# Reading Nanobody Substitutions Against a Flavobacterium GLPGLI Protein

The target is a GLPGLI family protein from Flavobacterium, possibly a single domain: MINKSVLLFLFLSLTTFSQNNFDFVKINYKSFLLDEREEYGCFLYEETTLVTSNLKSFYYEKARDTIIQTMSMGEMDNTSATYNFTYFKDFEKKQVYLNRDYGLKKIIIDSTNNIKWEITKNRKKVMGYSCQEAKGVFRGRNYKAYFLKDIPISNGPFKFDGLPGIILKVQSDDGSVNIEAYEIEYNKDVKFNFSNPFEGKDTATWYEFKEFYKRRLEKVKNYNPEDGMSFSIPIGYIEKFVDE

The starting nanobody, numbered sequentially along its chain: QVQLVESGGGSVQAGGSLRLSCAASGNVSSLLLMGWFRQGPGKEREGVASIVKEIDYTYYTDSVKGRFTISQDNAKNTIYLQMNSLKPEDTAMYFCAGSTLGRVVILVAQGYNYWGRGTQVTVSS

Here is the predicted structure of the unmutated complex.
């Protein structure tokens, strides 16, 4: 009666208990992003950090090297360099707040859980963890995501979330988006301030942002550069803002 | 802080093959891209092929697609350029290049901050 069946339950309990014994996790990602629109291609490398509980998260992008050096010389600048671009998720409100505004000069509000995933039978090791594959479509690309059920937080890098475990790897089928975790830190009995840093700031909806971006894109297409000015409009690298 | 050493250059008849190697040493973990550039007589240096090391993504200039293959051996910190169906217009000094920069145009020389001394490839008619 207390033979192999009892041992199996004990192993399952210990595994589940040890993986869920935390208040939040911190995950560092490397991002290898390609813009294949140009003849020679553009490559962008970013290191980012996700700090997440089940209810709220921060996702920080590494500041550009020049801005980081300038900001490292001052106290205010050091803080800005560390968190130059910030995505704040509130899963109870189903909202993502971001200060990466592409010139709009407002905090943009987008939605969490914005991807319909198809969980597959395929698995892949990420950092030695056996992760489960899911497929989804998000804003102009087909994705494979690899999530770890042992960390039962429905979150991931950037705007990727909505799976029954933490997303450790995201790869677009076109090869342009490659995000992979390289470090996980479990935190228990450690306070982290998950307050919305954009409270009280001027905001725009995702729809309002897309309309702003479309108007800028039309202005650049129609601009006559008599004075030698050259306009290029920044892209998101991960998500497409307009249909082509 | 990163050194790049090319080998495998030489002379070959048109239609022949050569394999270039580039060994990286020093702080090789900082390299995000490695690739091959070439400079023919009286011409500007042009990108040939590059690889984004972590994701094994390869990118080629149009004139070498289907003929040249870039590859890597991460255990040896080495990249290769297999050059098949060589043409006289492939005659150039071939340079290994490396980048630790976080934003580059992949086949543009300004995106690379480490360079080898080059190896000559000569393709005769």
């Amino acid at each position: 009666m207390i033979n192999k069946s009892v041992l199996l339950f004990l192993f399952l309990s210990l595994t589940t208990f040890s993986q869920n014994n935390f208040d939040f996790v911190k995950i560092n990602y490397k991002s290898f992003l390609l813009d294949e629109r140009e003849e020679y291609g553009c490559f962008l490398y970013e290191e980012t950090t996700l700090v997440t509980s089940n209810l709220k998260s921060f996702y920080y992008e590494k500041a550009r090297d020049t801005i980081i050096q300038t900001m490292s010389m001052g106290e205010m600048d050091n803080t800005s360099a560390t968190y130059n671009f910030t995505y704040f998720k509130d899963f109870e409100k189903k909202q993502v707040y971001l200060n990466r505004d592409y010139g709009l000069k407002k905090i943009i509000i987008d939605s969490t859980n914005n991807i319909k995933w198809e969980i597959t039978k395929n698995r892949k090791k990420v950092m030695g963890y056996s992760c489960q594959e899911a497929k989804g479509v998000f804003r102009g690309r087909n994705y494979k995501a690899y999530f770890l059920k042992d960390i039962p937080i429905s979150n991931g890098p950037f705007k990727f979330d909505g799976l029954p475990g933490i997303i450790l790897k995201v790869q677009s089928d076109d090869g342009s988006v490659n995000i992979e975790a390289y470090e996980i830190e479990y935190n228990k009995d450690v306070k982290f301030n998950f307050s919305n840093p954009f409270e009280g700031k001027d905001t725009a909806t995702w729809y309002e942002f897309k309309e702003f971006y479309k108007r800028r894109l039309e202005k650049v297409k129609n601009y006559n550069p008599e004075d030698g000015m050259s306009f290029s409009i920044p892209i998101g690298y991960i998500e497409k803002f307009v249909d082509e | 802080q990163v050194q790049l050493v090319e080998s495998g250059g030489g002379s070959v008849q048109a239609g022949g093959s050569l394999r270039l190697s580039c060994a990286a040493s020093g702080n090789v973990s900082s390299l995000l891209l490695m690739g091959w550039f070439r400079q023919g007589p009286g011409k500007e240096r042009e990108g040939v092929a590059s690889i984004v090391k972590e994701i094994d993504y390869t990118y080629y200039t149009d004139s070498v697609k289907g003929r040249f293959t870039i590859s890597q051996d991460n255990a040896k910190n080495t990249i290769y350029l297999q050059m098949n169906s060589l043409k006289p217009e492939d005659t150039a000094m071939y340079f290994c290049a490396g980048s630790t920069l976080g934003r580059v145009v992949i086949l543009v020389a300004q995106g690379y901050n480490y360079w080898g001394r080059g190896t000559q490839v000569t393709v005769s008619s």

Every structure and binding effect here is a computed prediction, not a measurement.

## Candidate 1

The binder's Leu33, in CDR1, rests against the target's Phe43. What follows from changing leucine 33 to valine?

Prediction: The substitution is expected to hurt. Valine still reaches Phe43, but being shorter, it may fit less snugly in this setting.

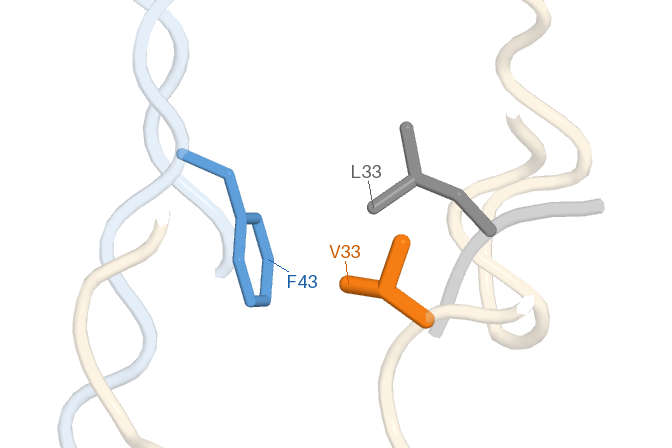
Leucine 33 to valine beside Phe43, with the old side chain gray, the new one orange and target residues blue. The close-ups each come from a single predicted structure, whose polar contacts are dashed; the description keeps to bonds found in a majority of the models.

## Candidate 2

Binder Leu32 touches target Phe43 and Tyr45. In CDR2, Tyr59 touches target Tyr40 and hydrogen-bonds to the Glu39 backbone. In CDR3, Ile106 contacts target Phe43 and pairs backbones with Gly41. How do leucine 32 to phenylalanine, tyrosine 59 to phenylalanine and isoleucine 106 to asparagine fare together?

Prediction: They score far below the incumbent, and no reliable complex emerges. Added bulk, a lost hydroxyl and a polar group beside Phe43 are all possible causes.

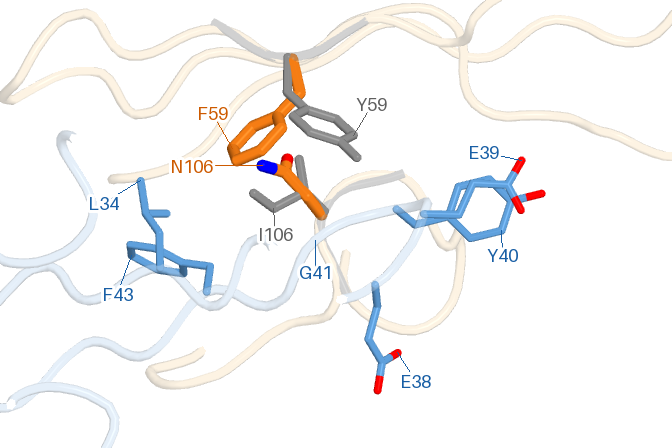
Isoleucine 106 to asparagine and tyrosine 59 to phenylalanine, overlaid on the earlier pose near target Glu39, Tyr40 and Phe43.

## Candidate 3

Binder Ile55, in CDR2, meets target Phe32 and Asn178. What if isoleucine 55 to tyrosine joins leucine 32 to phenylalanine and tyrosine 59 to leucine, at the positions just described?

Prediction: The calculation strongly disfavors the trio and leaves its placement uncertain. Larger rings might crowd the target, and leucine cannot supply the hydroxyl's hydrogen bond, but these effects are inseparable here.

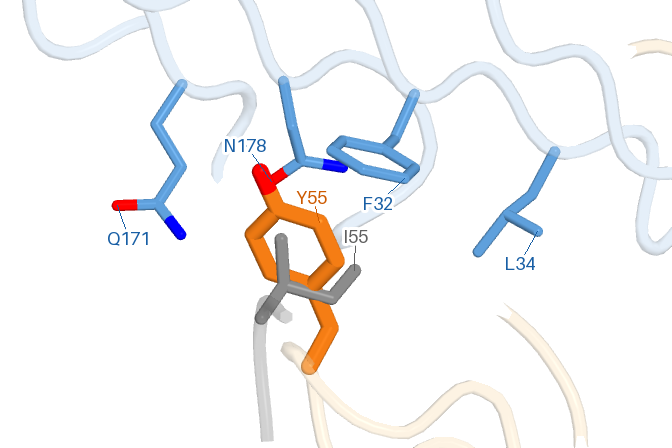
Isoleucine 55 to tyrosine near target Phe32, Leu34 and Asn178.

## Candidate 4

The binder's CDR3 residue Arg103 lies against target Leu44. Does arginine 103 to leucine make a difference?

Prediction: Modelled binding is essentially unchanged. Leucine keeps the Leu44 contact, suggesting that arginine's hydrocarbon stem matters more than its charge. Elsewhere, binder Tyr57 reaches target Glu36 while binder Val52 leaves target Phe32. Arginine stays.

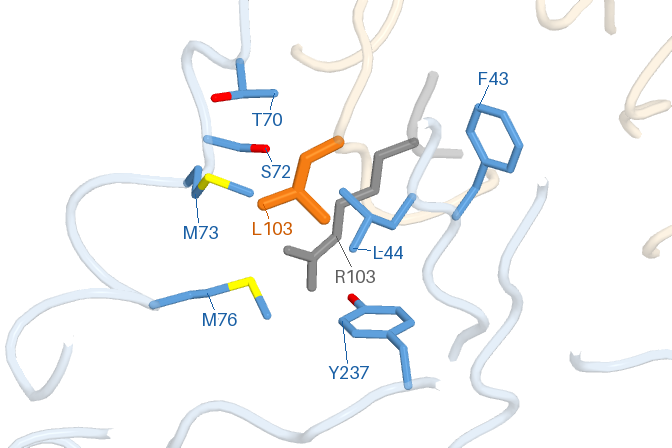
Arginine 103 to leucine near target Phe43 and Leu44.

## Candidate 5

Binder Tyr57, in CDR2, leans on target Leu34, while Leu107, in CDR3, has no lasting partner. What about tyrosine 57 to methionine with leucine 107 to phenylalanine?

Prediction: The pair underperforms in silico. Met57 meets target Gly175 instead of Leu34, and Phe107 finds target Tyr40. Binder Glu54 gains a salt bridge to target Lys30, but binder Leu33 and Tyr59 lose Phe43 and Tyr40, respectively. The lost hydrophobic contacts may outweigh the gains.

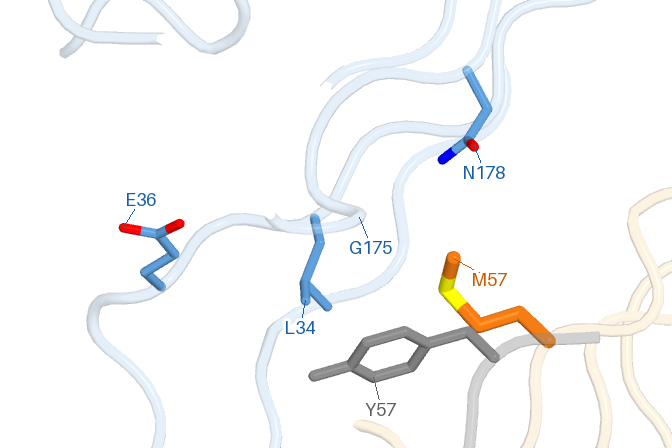
Tyrosine 57 to methionine near target Leu34 and Gly175.

## Candidate 6

Binder Val104, in CDR3, both touches target Phe43 and pairs with its backbone. Ile55 and Tyr57 cover target Phe32 and Leu34. Where do isoleucine 55 to threonine, tyrosine 57 to asparagine and valine 104 to lysine lead?

Prediction: They score far below the incumbent, without a dependable binding arrangement. Each puts a more polar side chain against a hydrophobic surface, a plausible collective cost.

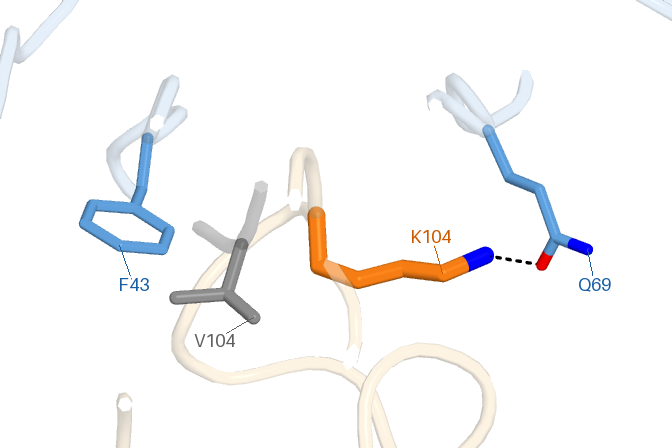
Valine 104 to lysine near target Phe43 and Gln69.

## Candidate 7

Binder Tyr59 engages the target loop at Glu39 and Tyr40. What does tyrosine 59 to aspartate do alone?

Prediction: Computed binding is reduced, and aspartate holds no stable target contact. It is probably too short, and its negative charge is a poor match for a glutamate-rich loop.

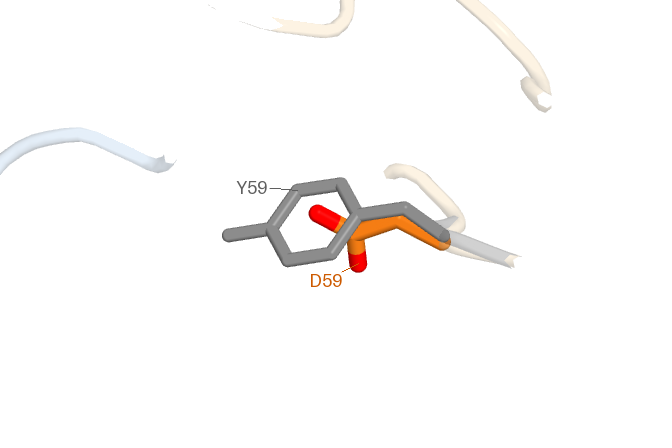
Tyrosine 59 to aspartate, with the old binder overlaid on the new pose and no target residue close enough to draw.

## Candidate 8

Back in CDR1, binder Leu33 still adjoins target Phe43. How does leucine 33 to tyrosine compare?

Prediction: It underperforms badly in silico. Tyrosine reaches both target Phe32 and Phe43, but binder Leu32 and Val104 lose their packing against Phe43, and Tyr57 shifts from target Leu34 to Phe43. The large ring seems to displace its neighbors.

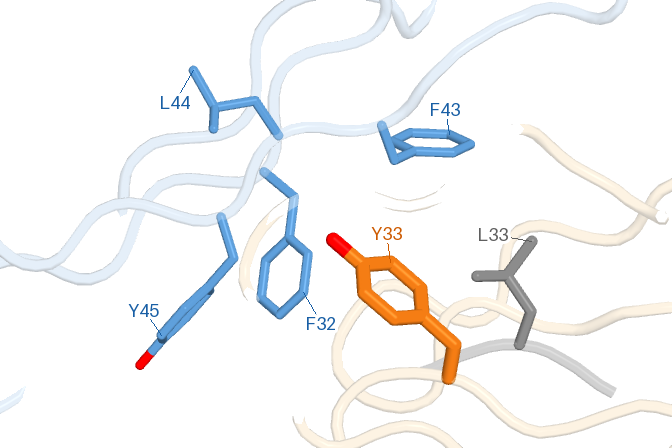
Leucine 33 to tyrosine near target Phe32, Phe43 and Tyr45.

## Candidate 9

Binder Ile106 bonds to the target's Gly41 backbone and nestles against Gly41 and Phe43. What comes of isoleucine 106 to leucine?

Prediction: The calculation favors leucine, and this candidate becomes the incumbent. The same contacts persist, although binder Val104 stops packing against Phe43. The contacts do not explain the gain, but leucine's different branching may fit better.

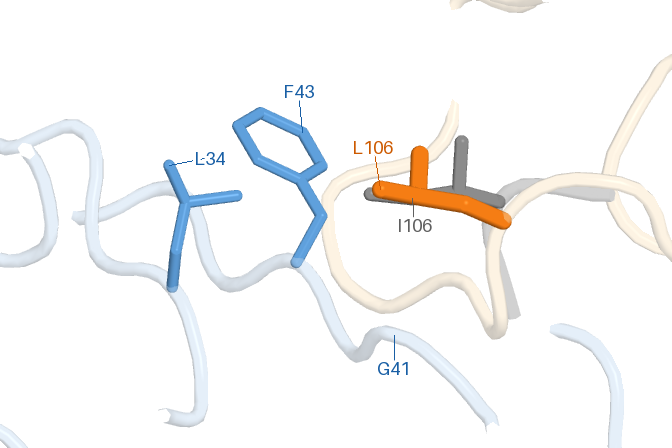
Isoleucine 106 to leucine near target Leu34, Gly41 and Phe43, with the old binder overlaid on the new pose.

## Candidate 10

Neither Ser99 nor Val108, both in the binder's CDR3, holds a consistent target contact. What happens with serine 99 to threonine and valine 108 to leucine?

Prediction: The pair outperforms the incumbent in silico and is carried forward. Thr99 remains unengaged, while Leu108 reaches target Met76. Binder Tyr57 now hydrogen-bonds to target Glu36, which Tyr59 also touches. Longer reach or a subtly reshaped loop could help, though neither substitution is tested alone.

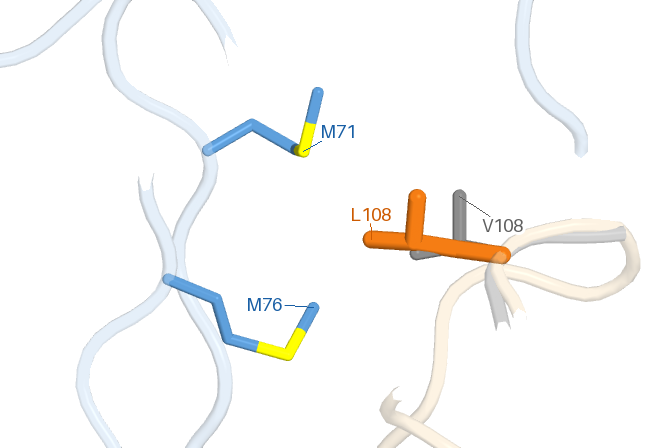
Valine 108 to leucine near target Met71 and Met76, with the old binder overlaid on the new pose.

## Candidate 11

Binder Glu54, in CDR2, touches target Phe32. Tyr59 hydrogen-bonds to the target backbone at Glu39 and Gly41, and Leu106 also pairs with Gly41. What is the effect of glutamate 54 to lysine, tyrosine 59 to phenylalanine and leucine 106 to proline?

Prediction: The set is heavily disfavored by the calculation, which yields no trustworthy complex. Proline lacks an amide hydrogen and may disrupt backbone pairing, but the charge reversal and missing hydroxyl could also contribute.

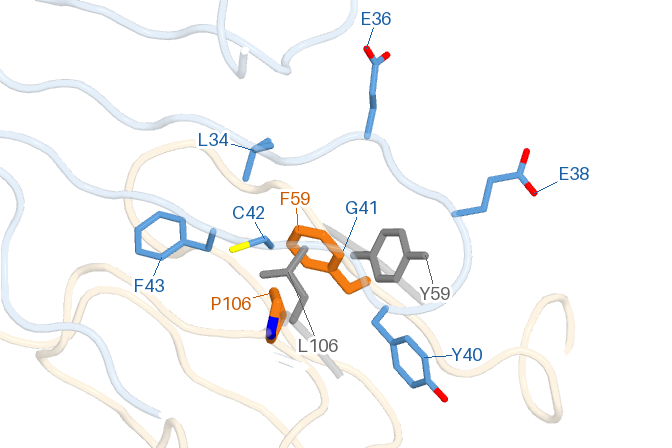
Tyrosine 59 to phenylalanine and leucine 106 to proline near target Tyr40, Gly41 and Phe43.

## Candidate 12

The binder's Gly111, in CDR3, only grazes target Gln69. How does glycine 111 to valine fare?

Prediction: It scores below the incumbent. Valine finds no lasting partner, and binder Leu33 loses target Phe43. Glycine may permit a loop shape that valine resists.

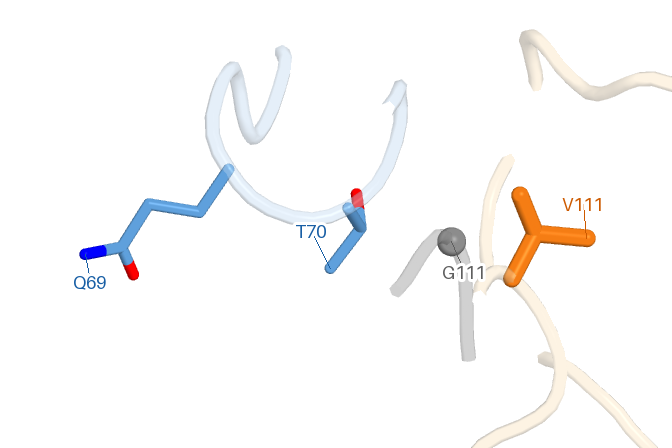
Glycine 111 to valine near target Gln69 and Thr70.

## Candidate 13

Binder Val105, in CDR3, sits against target Tyr40. What should we expect from valine 105 to lysine?

Prediction: Modelled binding is improved, making this the incumbent. Lysine forms a salt bridge with target Glu38 and touches Cys42. Binder Leu106 reaches target Leu34, and both Leu106 and Leu107 pair with the Tyr40 backbone. A long, positive side chain plausibly suits this acidic loop and helps CDR3 settle along it.

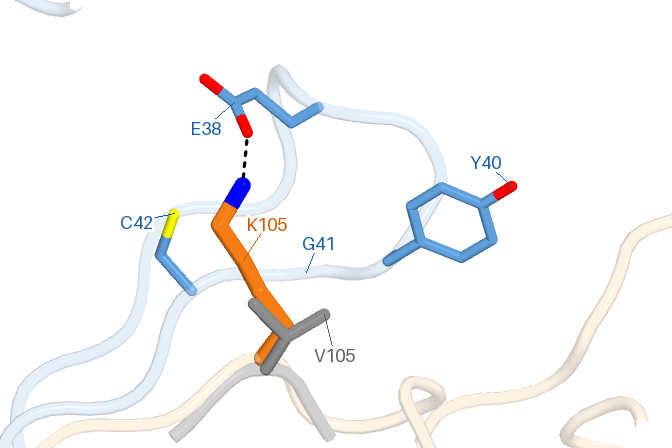
Valine 105 to lysine near target Glu38, Tyr40 and Cys42.

## Candidate 14

In the current model, binder Val104 again touches target Phe43 while bonding to its backbone. Does valine 104 to isoleucine matter?

Prediction: The candidate scores about level with the incumbent, so valine remains. Both interactions survive, suggesting room for a slightly larger hydrophobic residue.

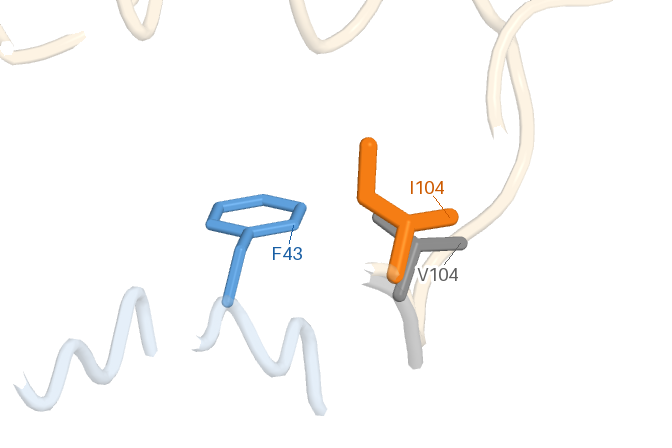
Valine 104 to isoleucine beside target Phe43.

## Candidate 15

Binder Tyr57 contacts target Leu34 and hydrogen-bonds to Glu36. What results from tyrosine 57 to lysine?

Prediction: Computed binding is about the same, and tyrosine is retained. Lysine touches Leu34 and Gly175 and forms a salt bridge with Glu36. Its hydrocarbon stem and charged tip apparently stand in for tyrosine's ring and hydroxyl.

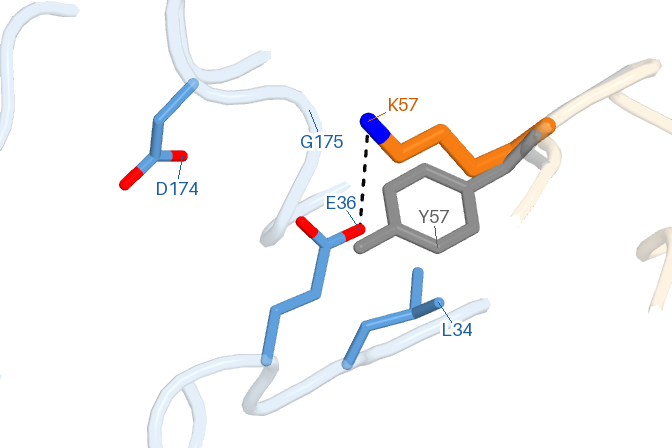
Tyrosine 57 to lysine near target Leu34, Glu36 and Gly175.

## Candidate 16

The binder's Asp56, in CDR2, has no persistent target partner. What does aspartate 56 to serine bring?

Prediction: It is expected neither to help nor to hurt appreciably, and the incumbent stands. Serine is equally unengaged, consistent with a position outside the interface.

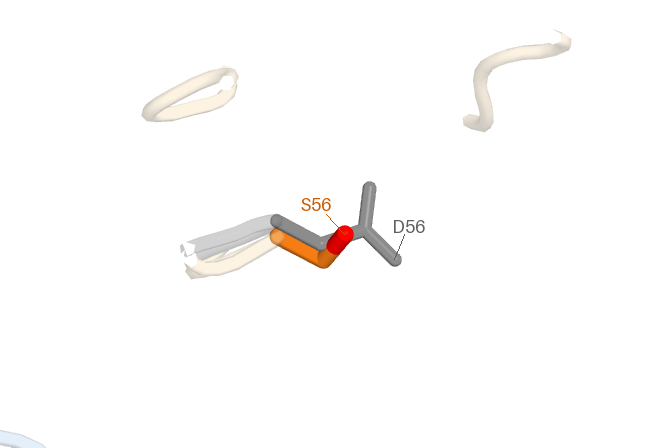
Aspartate 56 to serine, with no target residue close enough to draw.

## Candidate 17

Binder Leu33 and Val104 contact target Phe43, while Tyr59 lies against target Glu36, Tyr40 and Gly41. How do leucine 33 to valine, tyrosine 59 to histidine and valine 104 to methionine perform together?

Prediction: The combination scores above the incumbent and replaces it. Val33 and Met104 preserve the Phe43 interactions. His59 hydrogen-bonds to Glu36 and the Glu39 backbone. Binder framework residues Thr61 and Asp62 gain hydrogen bonds to Glu39, though Asp62 brings a like charge close. Binder Lys105 and Leu106 lose target Cys42 and Leu34, respectively.

The added polar contacts may explain the gain, but no substitution can take sole credit. Val33 is disfavored alone in the starting design, so either its surroundings now suit it or its companions offset the cost.

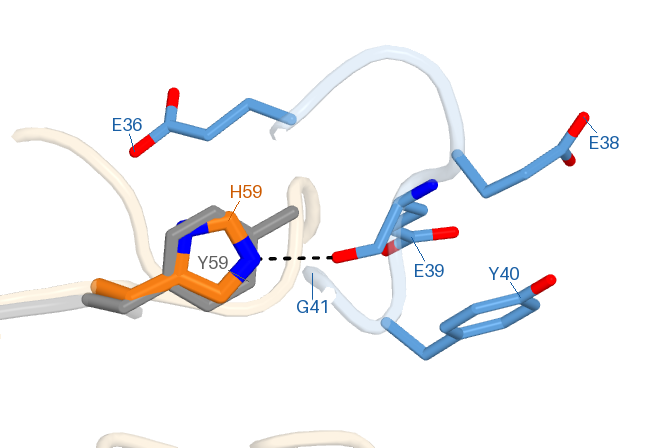
Tyrosine 59 to histidine near target Glu36, Glu39 and Gly41.

## What the predictions favor

Candidate 17 is the overall best, with predicted binding far above the start and a confidently modelled interface. It carries Val33, His59, Thr99, Met104, Lys105, Leu106 and Leu108.

Its sequence: QVQLVESGGGSVQAGGSLRLSCAASGNVSSLLVMGWFRQGPGKEREGVASIVKEIDYTHYTDSVKGRFTISQDNAKNTIYLQMNSLKPEDTAMYFCAGTTLGRMKLLLAQGYNYWGRGTQVTVSS

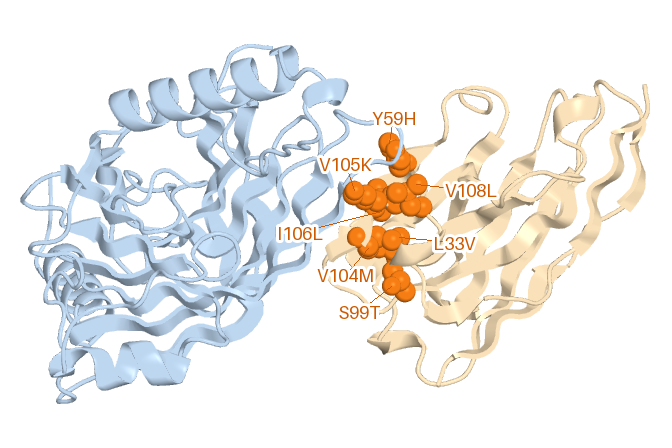
The final complex, with the target pale blue, the binder pale orange and side chains that differ from the start as orange spheres.

The predictions favor a CDR3 that pairs backbones with the target, through binder positions 102, 104, 106 and 107 against Tyr45, Phe43, Gly41 and Tyr40. Around target Phe43, they favor aliphatic or methionine side chains at binder positions 32, 33, 104 and 106. Binder Val52 and Ile55 cover target Phe32, and position 103 needs only a hydrocarbon surface for target Leu44.

The target's acidic loop appears to suit hydrogen-bond donors and positive charge: tyrosine or lysine at binder position 57, histidine or tyrosine at 59, and lysine at 105. In the final model, however, Lys105 rests against target Tyr40 alongside binder Leu107 and Leu108, so its earlier salt bridge may not be essential.

The calculations argue against tyrosine at binder position 33, aspartate at 59 and valine at 111. More tentatively, because the evidence comes from combinations, they discourage proline or asparagine at 106, phenylalanine at 32, purely hydrophobic residues at 59, and polar replacements at 55 and 104.